Biochemist: The target is Polyprotein 1, possibly just one domain of it, and the binder is a nanobody. Residues are numbered sequentially along each chain shown, not by an antibody scheme.
Target sequence: MTTIVFMLMVYLGNTPEQERILFYDINRCKYFASKIMGQPPEPVTGRRYTAICKPVNVNLDNPNLRVF
Starting nanobody: QVQLVESGGGPVEAGGSLRLSCAASGRTSSIYFMAWFRQAPGKEREFLSVLLWKYNVPSIADSVKGRFTMSRDPAKITVYLQMNGLKPEDTAVYYCAALRPTNGRRLENPESYDDWGQGTQVTVSS

The predicted pose of the binder on its target:
């Protein structure tokens, strides 16, 4: 059984963050993406975060899947 | 397992302010979200706010937006709930909760959270 959820994809500069955070609600995903991108440059590298919400199909029966 | 200890509750007059603290210890590296809930007598636990730990991004429930803010201490494993403009209807036990990611969980649902503090009482007099 699959359903559409929304993957928060975060980049620091051009480098994608490895951790993927999934949300049931696109508006929640967009809220977090917007707030992440509104942060000042990361202090160690001086690079900025960017973030997008990507719809993905997932199997909710997967015990390792984490959706918020 | 994560141990959570709330502090900072107490009596306050209407219109006043309080800052609640929640100190986390134990397996704190597994925390994805931290949240504040409250429970008034005879009511279910009410979601107030949640913070996405890694990026330090809080989200506040509409019912308290503009009066309550959530933050974390960058030097400690501690979250705060700043409560301003307190009203008698804010009287409740306030709980801190930590979510270590598992399947099928909604952030507003108390059952999504793995670890809970014992709560701190806030009493707002008129």
Everything we say about binding comes from a structure prediction model, not from a laboratory test. The starting design is the first incumbent, and the first change is Ser59Gln, in CDR2. Is the Ser59Gln variant a weaker or stronger partner for the target?

Structural biologist: Stronger, it appears, by a plain margin in the predictions, so Ser59Gln is carried forward and this design becomes the incumbent. The binder's Ser59 only packs against the target's Tyr31. Gln59 keeps that packing and adds a hydrogen bond to the target's Arg28. A likely reason is reach: glutamine is longer than serine and still polar, so it can engage a charged neighbor that serine doesn't contact.

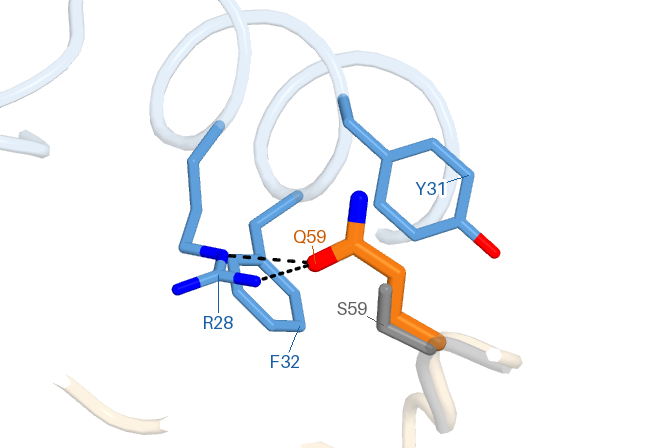
Close-up of Ser59Gln, with the old side chain in gray, the new one in orange and target residues Arg28, Tyr31 and Phe32 in blue. Only one of the repeated predictions is pictured each time, with dashes for its possible hydrogen bonds; the text goes by what most predictions agree on, which may be fewer bonds.

Biochemist: Two positions earlier in CDR2 is a small greasy residue, Val57. Should I expect Val57Tyr to boost binding?

Structural biologist: No, expect a decline, and a large one by prediction; the incumbent stays. Val57 packs on the target's Phe32 and Lys35. Tyr57 touches those two plus Ile36 and Gln39, and its side chain hydrogen-bonds to the backbone of Lys35. Locally that looks richer. However, the binder's Tyr55 loses its hydrogen bond to Glu17, its backbone hydrogen bond to Gln39 and its packing on Tyr49. My inference is that the bulkier ring gains its contacts at its neighbor's expense.

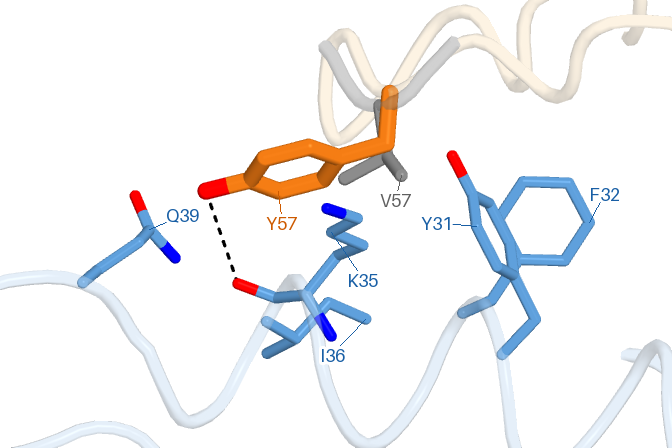
Close-up of Val57Tyr with target residues Tyr31, Phe32, Lys35, Ile36 and Gln39.

Biochemist: Over to CDR3, where Leu99 could be trimmed. What happens to affinity for the target when Leu99Ala is introduced into the binder?

Structural biologist: Predicted affinity holds steady, so the incumbent is kept. Leu99 packs on the target's Phe68, and Ala99 has only a faint contact there. Meanwhile the binder's Phe33 picks up packing on the target's Phe32. That gain may offset the lost greasy surface, though the contacts can't prove it.

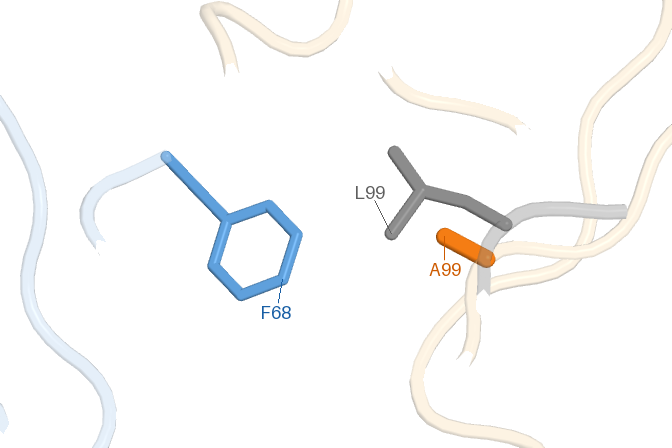
Close-up of Leu99Ala with target residue Phe68.

Biochemist: Tyr32 sits in CDR1, and leucine would keep some bulk but drop the hydroxyl. Is the Tyr32Leu variant a weaker or stronger partner for the target?

Structural biologist: Apparently neither; the model ranks it level with the incumbent, which stays. Tyr32 hydrogen-bonds to the target's Glu19 and packs on Glu19, Ile21 and Phe68. Leu32 gives up both contacts with Glu19 but still packs on Ile21 and Phe68. Perhaps the greasy part of this contact matters more than the polar part, since leucine retains only the former.

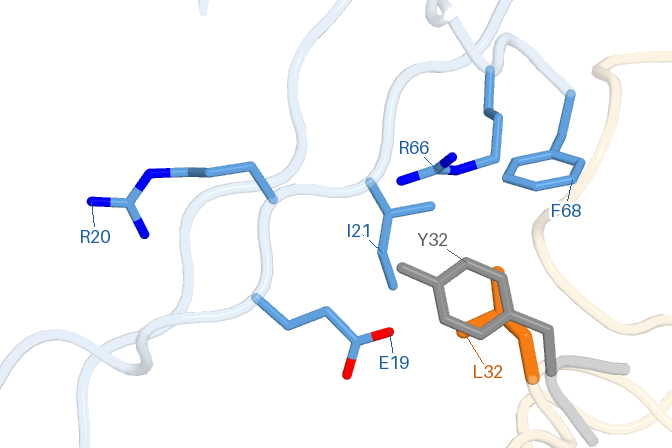
Close-up of Tyr32Leu with target residues Glu19, Arg20, Ile21, Arg66 and Phe68.

Biochemist: Back in CDR3, Leu107 can be cut down the same way as Leu99. Should I expect Leu107Ala to boost binding?

Structural biologist: No, expect a decline; the predicted loss is plain, and the incumbent remains. Leu107 packs on both Arg28 and Phe68 of the target. Ala107 leaves only a marginal contact with Arg28 and none with Phe68. The simplest inference is that alanine is too small to cover the surface leucine covers.

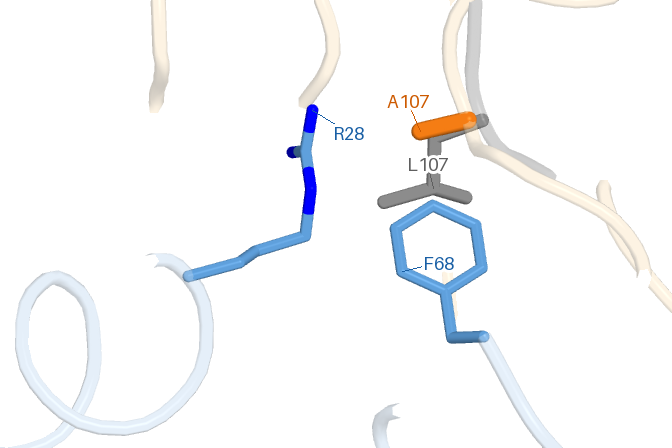
Close-up of Leu107Ala with target residues Arg28 and Phe68.

Biochemist: Next door is an acidic residue, Glu108. What happens to affinity for the target when Glu108Gly is introduced into the binder?

Structural biologist: Affinity falls, plainly, according to the model, and the change is dropped. Glu108 forms a salt bridge with the target's Arg28. Gly108 has no side chain to offer and makes no lasting contact with the target. Losing the opposite charge beside an arginine is the probable cause.

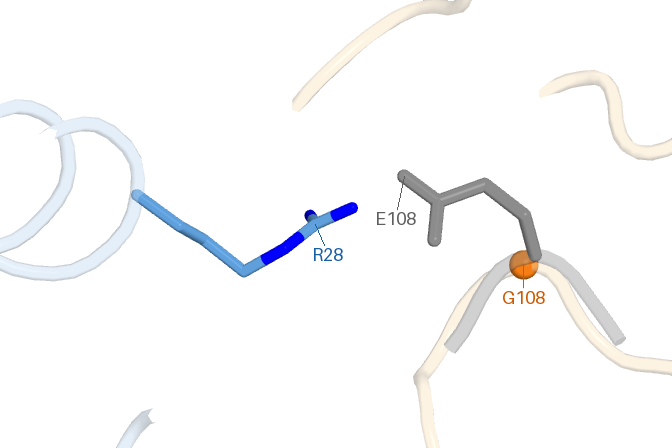
Close-up of Glu108Gly with target residue Arg28.

Biochemist: Now Tyr55 in CDR2, whose contacts came up with Val57Tyr. Is the Tyr55Asp variant a weaker or stronger partner for the target?

Structural biologist: Weaker, it appears, by a plain predicted margin, so the incumbent holds. Tyr55 packs on the target's Val10, Ile36 and Tyr49, hydrogen-bonds to Glu17, and makes a backbone hydrogen bond to Gln39. Asp55 keeps only the packing on Ile36. Elsewhere, Gln59 gains packing on Phe32 while the binder's Leu52 loses Ile21. A fair inference is that a small acid can't replace the aromatic surface, and its negative charge sits unfavorably close to Glu17.

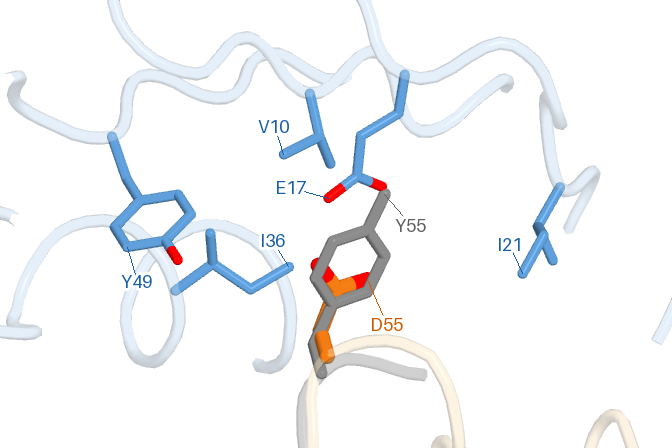
Close-up of Tyr55Asp with target residues Val10, Glu17, Ile21, Ile36 and Tyr49.

Biochemist: Pro58 lies between two positions we've already altered. Should I expect Pro58Gly to boost binding?

Structural biologist: No, expect a decline, a plain one in the predictions; proline stays in the incumbent. The contacts don't explain it. Pro58 makes a backbone hydrogen bond to the target's Tyr31, and Gly58 makes the same one. Val57 even gains packing on Ile36. Glycine is more flexible than proline, so a less settled loop is possible, but that is only a guess.

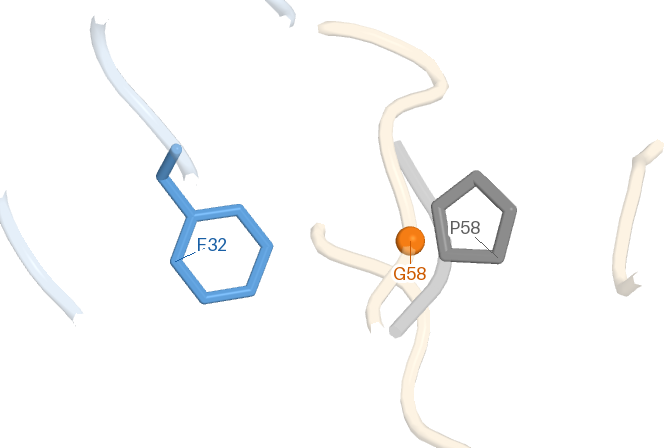
Close-up of Pro58Gly with target residue Phe32.

Biochemist: Phe33 in CDR1 is aromatic, and isoleucine would keep it greasy without the ring. What happens to affinity for the target when Phe33Ile is introduced into the binder?

Structural biologist: Affinity falls, and by a large predicted step, so the incumbent stands. Phe33 packs on the target's Phe23 and Phe68; Ile33 keeps only Phe68. There are gains elsewhere: Val57 on Ile36, Gln59 on Phe32 and Leu99 on Arg66. Against them, Tyr55 loses its hydrogen bond to Glu17, and the binder's Arg105 loses a backbone-to-backbone hydrogen bond with Val67. Isoleucine is greasy too, so the missing aromatic ring is the likelier problem.

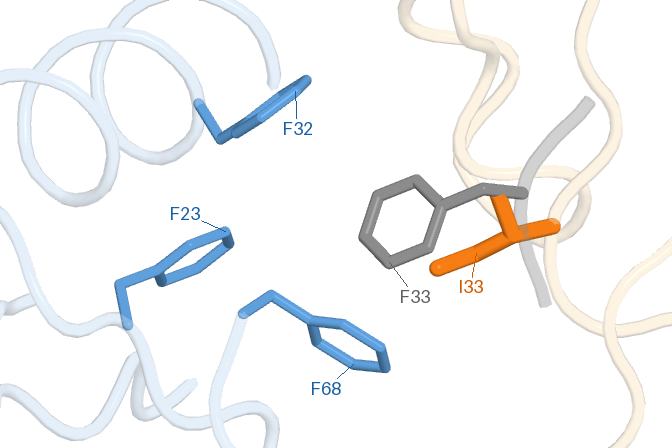
Close-up of Phe33Ile with target residues Phe23, Phe32 and Phe68.

Biochemist: Gly104, in CDR3, has no side chain, so anything added there is new. Is the Gly104Lys variant a weaker or stronger partner for the target?

Structural biologist: Apparently neither; the prediction puts it level with the incumbent, which is retained. Gly104 only grazes the target's Leu65, Arg66, Val67 and Phe68. Lys104 packs on Leu60 and Leu65, its side chain hydrogen-bonds to the backbone of Leu60, and its own backbone pairs with that of Leu65. Arg105 also gains packing on Phe68. Why so many added contacts bring no predicted benefit is not clear from the contacts themselves.

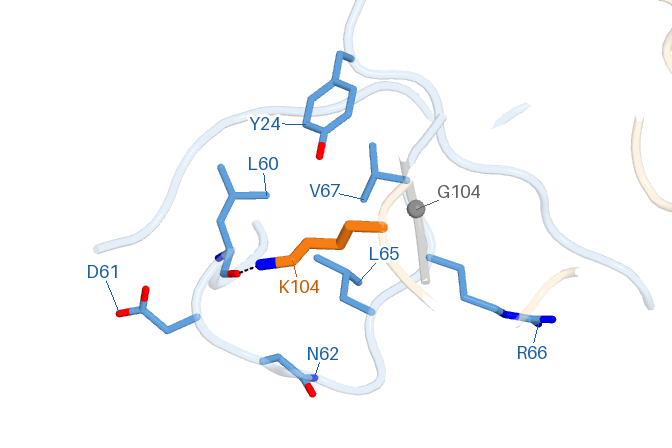
Close-up of Gly104Lys with target residues Tyr24, Leu60, Asp61, Asn62, Leu65, Arg66 and Val67.

Biochemist: Try an aromatic side chain at the same place. Should I expect Gly104Tyr to boost binding?

Structural biologist: No, expect a decline, plain in the predictions, and glycine is kept. Tyr104 packs on the target's Tyr24 and Leu60, and its side chain hydrogen-bonds to the backbone of Leu60 and Asp61. The binder's Tyr32 also gains a hydrogen bond to Arg66. On contacts alone this looks like an improvement, so they don't account for the loss. The bulk of the ring may carry a cost that the contacts don't show.

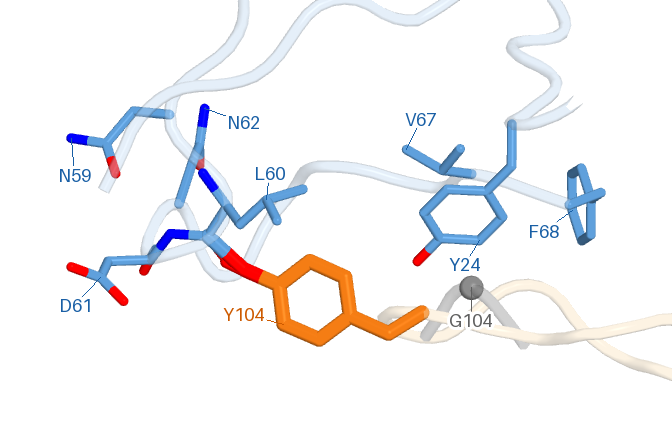
Close-up of Gly104Tyr with target residues Tyr24, Asn59, Leu60, Asp61, Asn62, Val67 and Phe68.

Biochemist: Returning to Leu107, arginine would be long rather than short. What happens to affinity for the target when Leu107Arg is introduced into the binder?

Structural biologist: Affinity falls sharply in the model, further than with alanine there, and the incumbent is unchanged. Arg107 still packs on the target's Arg28 but loses Phe68. Arg105 also loses its backbone-to-backbone hydrogen bond with Val67. Placing one positive charge beside another is the probable trouble, on top of the lost greasy contact.

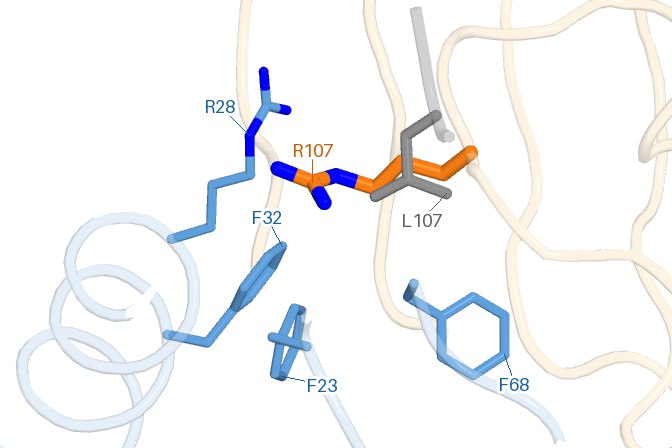
Close-up of Leu107Arg with target residues Phe23, Arg28, Phe32 and Phe68.

Biochemist: Gly104 has been tested with a positive charge, so consider a negative one. Is the Gly104Asp variant a weaker or stronger partner for the target?

Structural biologist: Weaker, it appears, by a plain predicted margin; glycine remains in the incumbent. The light touches Gly104 makes with Leu65 through Phe68 disappear, and Asp104 has no stable contact with the target. Those touches were slight to begin with, so their loss is at best a partial explanation.

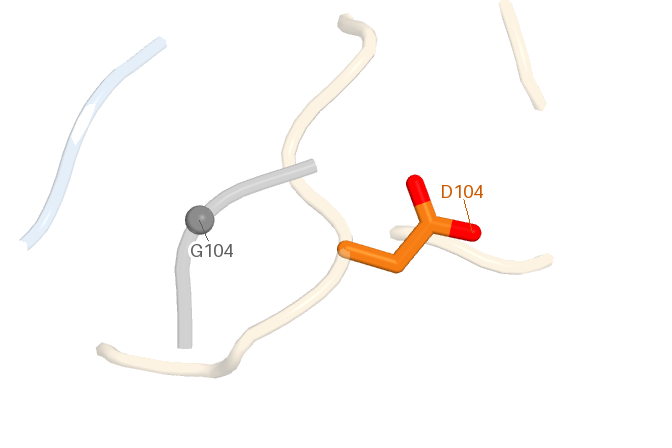
Close-up of Gly104Asp, with the old binder laid onto the new pose; no target residue is close enough to be drawn.

Biochemist: One residue earlier is Asn103. Should I expect Asn103Tyr to boost binding?

Structural biologist: No, expect no change; the model can't separate it from the incumbent, which stays. Asn103 lies at the margin, just brushing the target's Pro63, Leu65, Arg66 and Phe68. Tyr103 brushes the first three and no longer reaches Phe68. Since neither side chain makes a firm contact, a flat result is unsurprising.

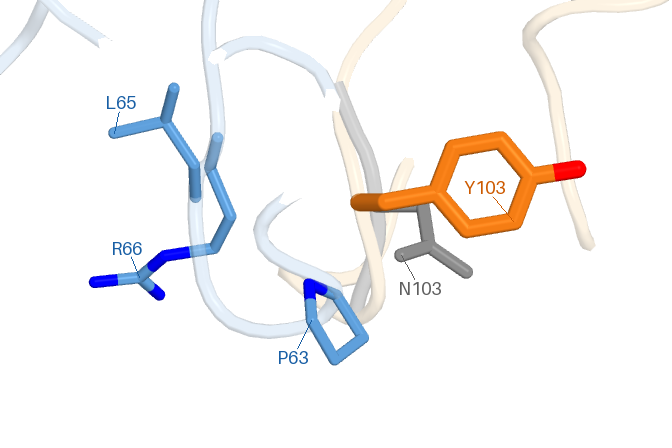
Close-up of Asn103Tyr with target residues Pro63, Leu65 and Arg66.

Biochemist: Back to Val57, this time with a long, charged side chain. What happens to affinity for the target when Val57Arg is introduced into the binder?

Structural biologist: Affinity falls by a large predicted amount, and valine is kept. Arg57 packs on the target's Phe32, Lys35 and Gln39, and its side chain hydrogen-bonds to the backbone of Lys35. As with tyrosine, the neighbor suffers: Tyr55 loses its backbone hydrogen bond to Gln39. Size again seems a reasonable suspect, and a positive charge near Lys35 is unlikely to help.

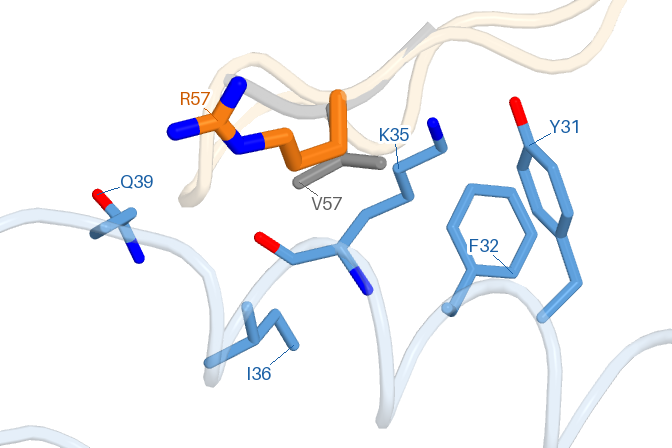
Close-up of Val57Arg with target residues Tyr31, Phe32, Lys35, Ile36 and Gln39.

Biochemist: Then go the other way and remove the side chain altogether. Is the Val57Gly variant a weaker or stronger partner for the target?

Structural biologist: Weaker, it appears, and again by a large predicted margin, so the incumbent survives. Val57 packs on Phe32 and Lys35, and glycine has no side chain to do so. The model is also unsure how this variant sits on the target, so its contacts can't be read in detail. Lost greasy surface is the modest inference.

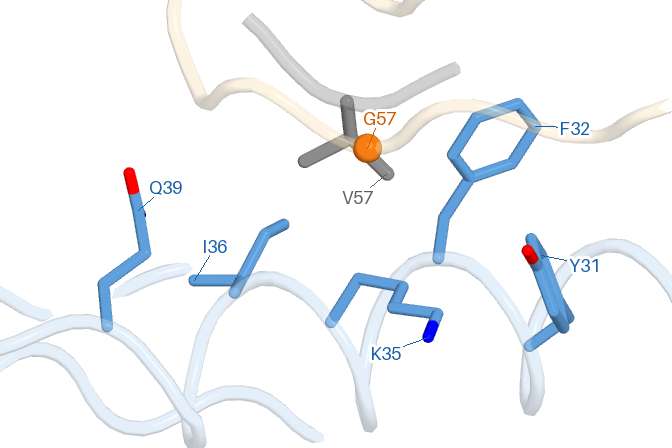
Close-up of Val57Gly with target residues Tyr31, Phe32, Lys35, Ile36 and Gln39.

Biochemist: Ser112 is at the far end of CDR3, away from the target. Should I expect Ser112Ala to boost binding?

Structural biologist: Yes, a boost is likely, a plain one by prediction, so Ser112Ala is carried forward and this design becomes the incumbent. Neither Ser112 nor Ala112 makes a lasting contact with the target. Elsewhere, Phe33 and Gln59 both gain packing on the target's Phe32, while Leu52 loses Ile21. Any effect must be indirect, and the contacts don't show how it arises.

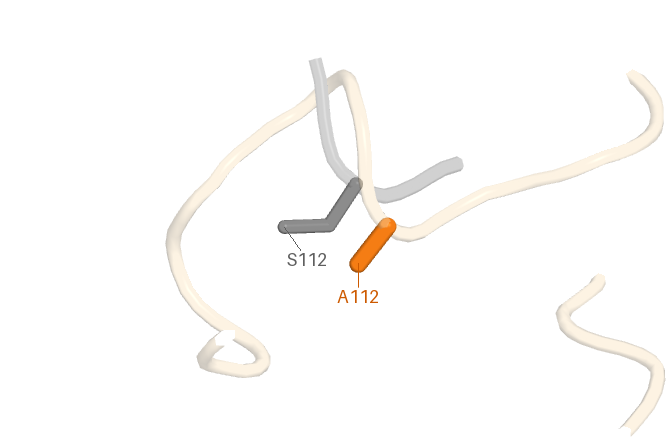
Close-up of Ser112Ala; no target residue is close enough to be drawn.

Biochemist: So which design is the overall best, and how does it compare with the start?

Structural biologist: It is the one carrying both Ser59Gln and Ser112Ala. It is predicted to be far better than the starting design, though the model is only moderately confident in its interface.
Final nanobody: QVQLVESGGGPVEAGGSLRLSCAASGRTSSIYFMAWFRQAPGKEREFLSVLLWKYNVPQIADSVKGRFTMSRDPAKITVYLQMNGLKPEDTAVYYCAALRPTNGRRLENPEAYDDWGQGTQVTVSS

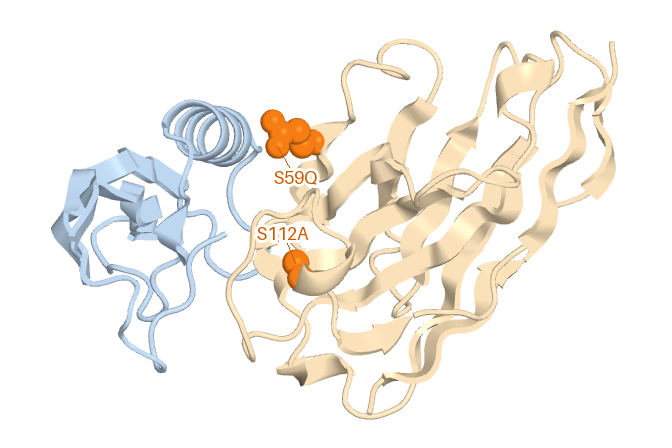
The whole final complex, with the target in pale blue, the binder in pale orange and the side chains that differ from the start as orange spheres.

Biochemist: What, then, does this target want from a binder?

Structural biologist: The predictions favor a greasy and aromatic core with well-placed polar contacts around it. Position 33 favors phenylalanine, set among the target's phenylalanines; isoleucine falls well short. Position 55 favors tyrosine, which combines aromatic packing with a hydrogen bond to Glu17, and an acid there is best avoided. Position 57 favors a compact greasy side chain: valine outranks glycine, tyrosine and arginine, all by a wide margin.

Around the target's Arg28, the predictions favor glutamine at 59, glutamate at 108 and leucine at 107. Alanine is too small at 107, and arginine brings an unwelcome positive charge. Proline is preferred over glycine at 58, for reasons the contacts leave open.

Other positions are more forgiving. Leu99Ala, Tyr32Leu and Asn103Tyr are all predicted to be neutral. At 104, lysine is tolerated, but tyrosine and aspartate are not, even though tyrosine adds contacts. That is a useful caution, as is Val57Tyr: more contacts at one residue needn't mean stronger predicted binding, especially if a neighbor loses its own. And Ser112Ala suggests that a residue away from the interface can still matter, by a route we can't see here.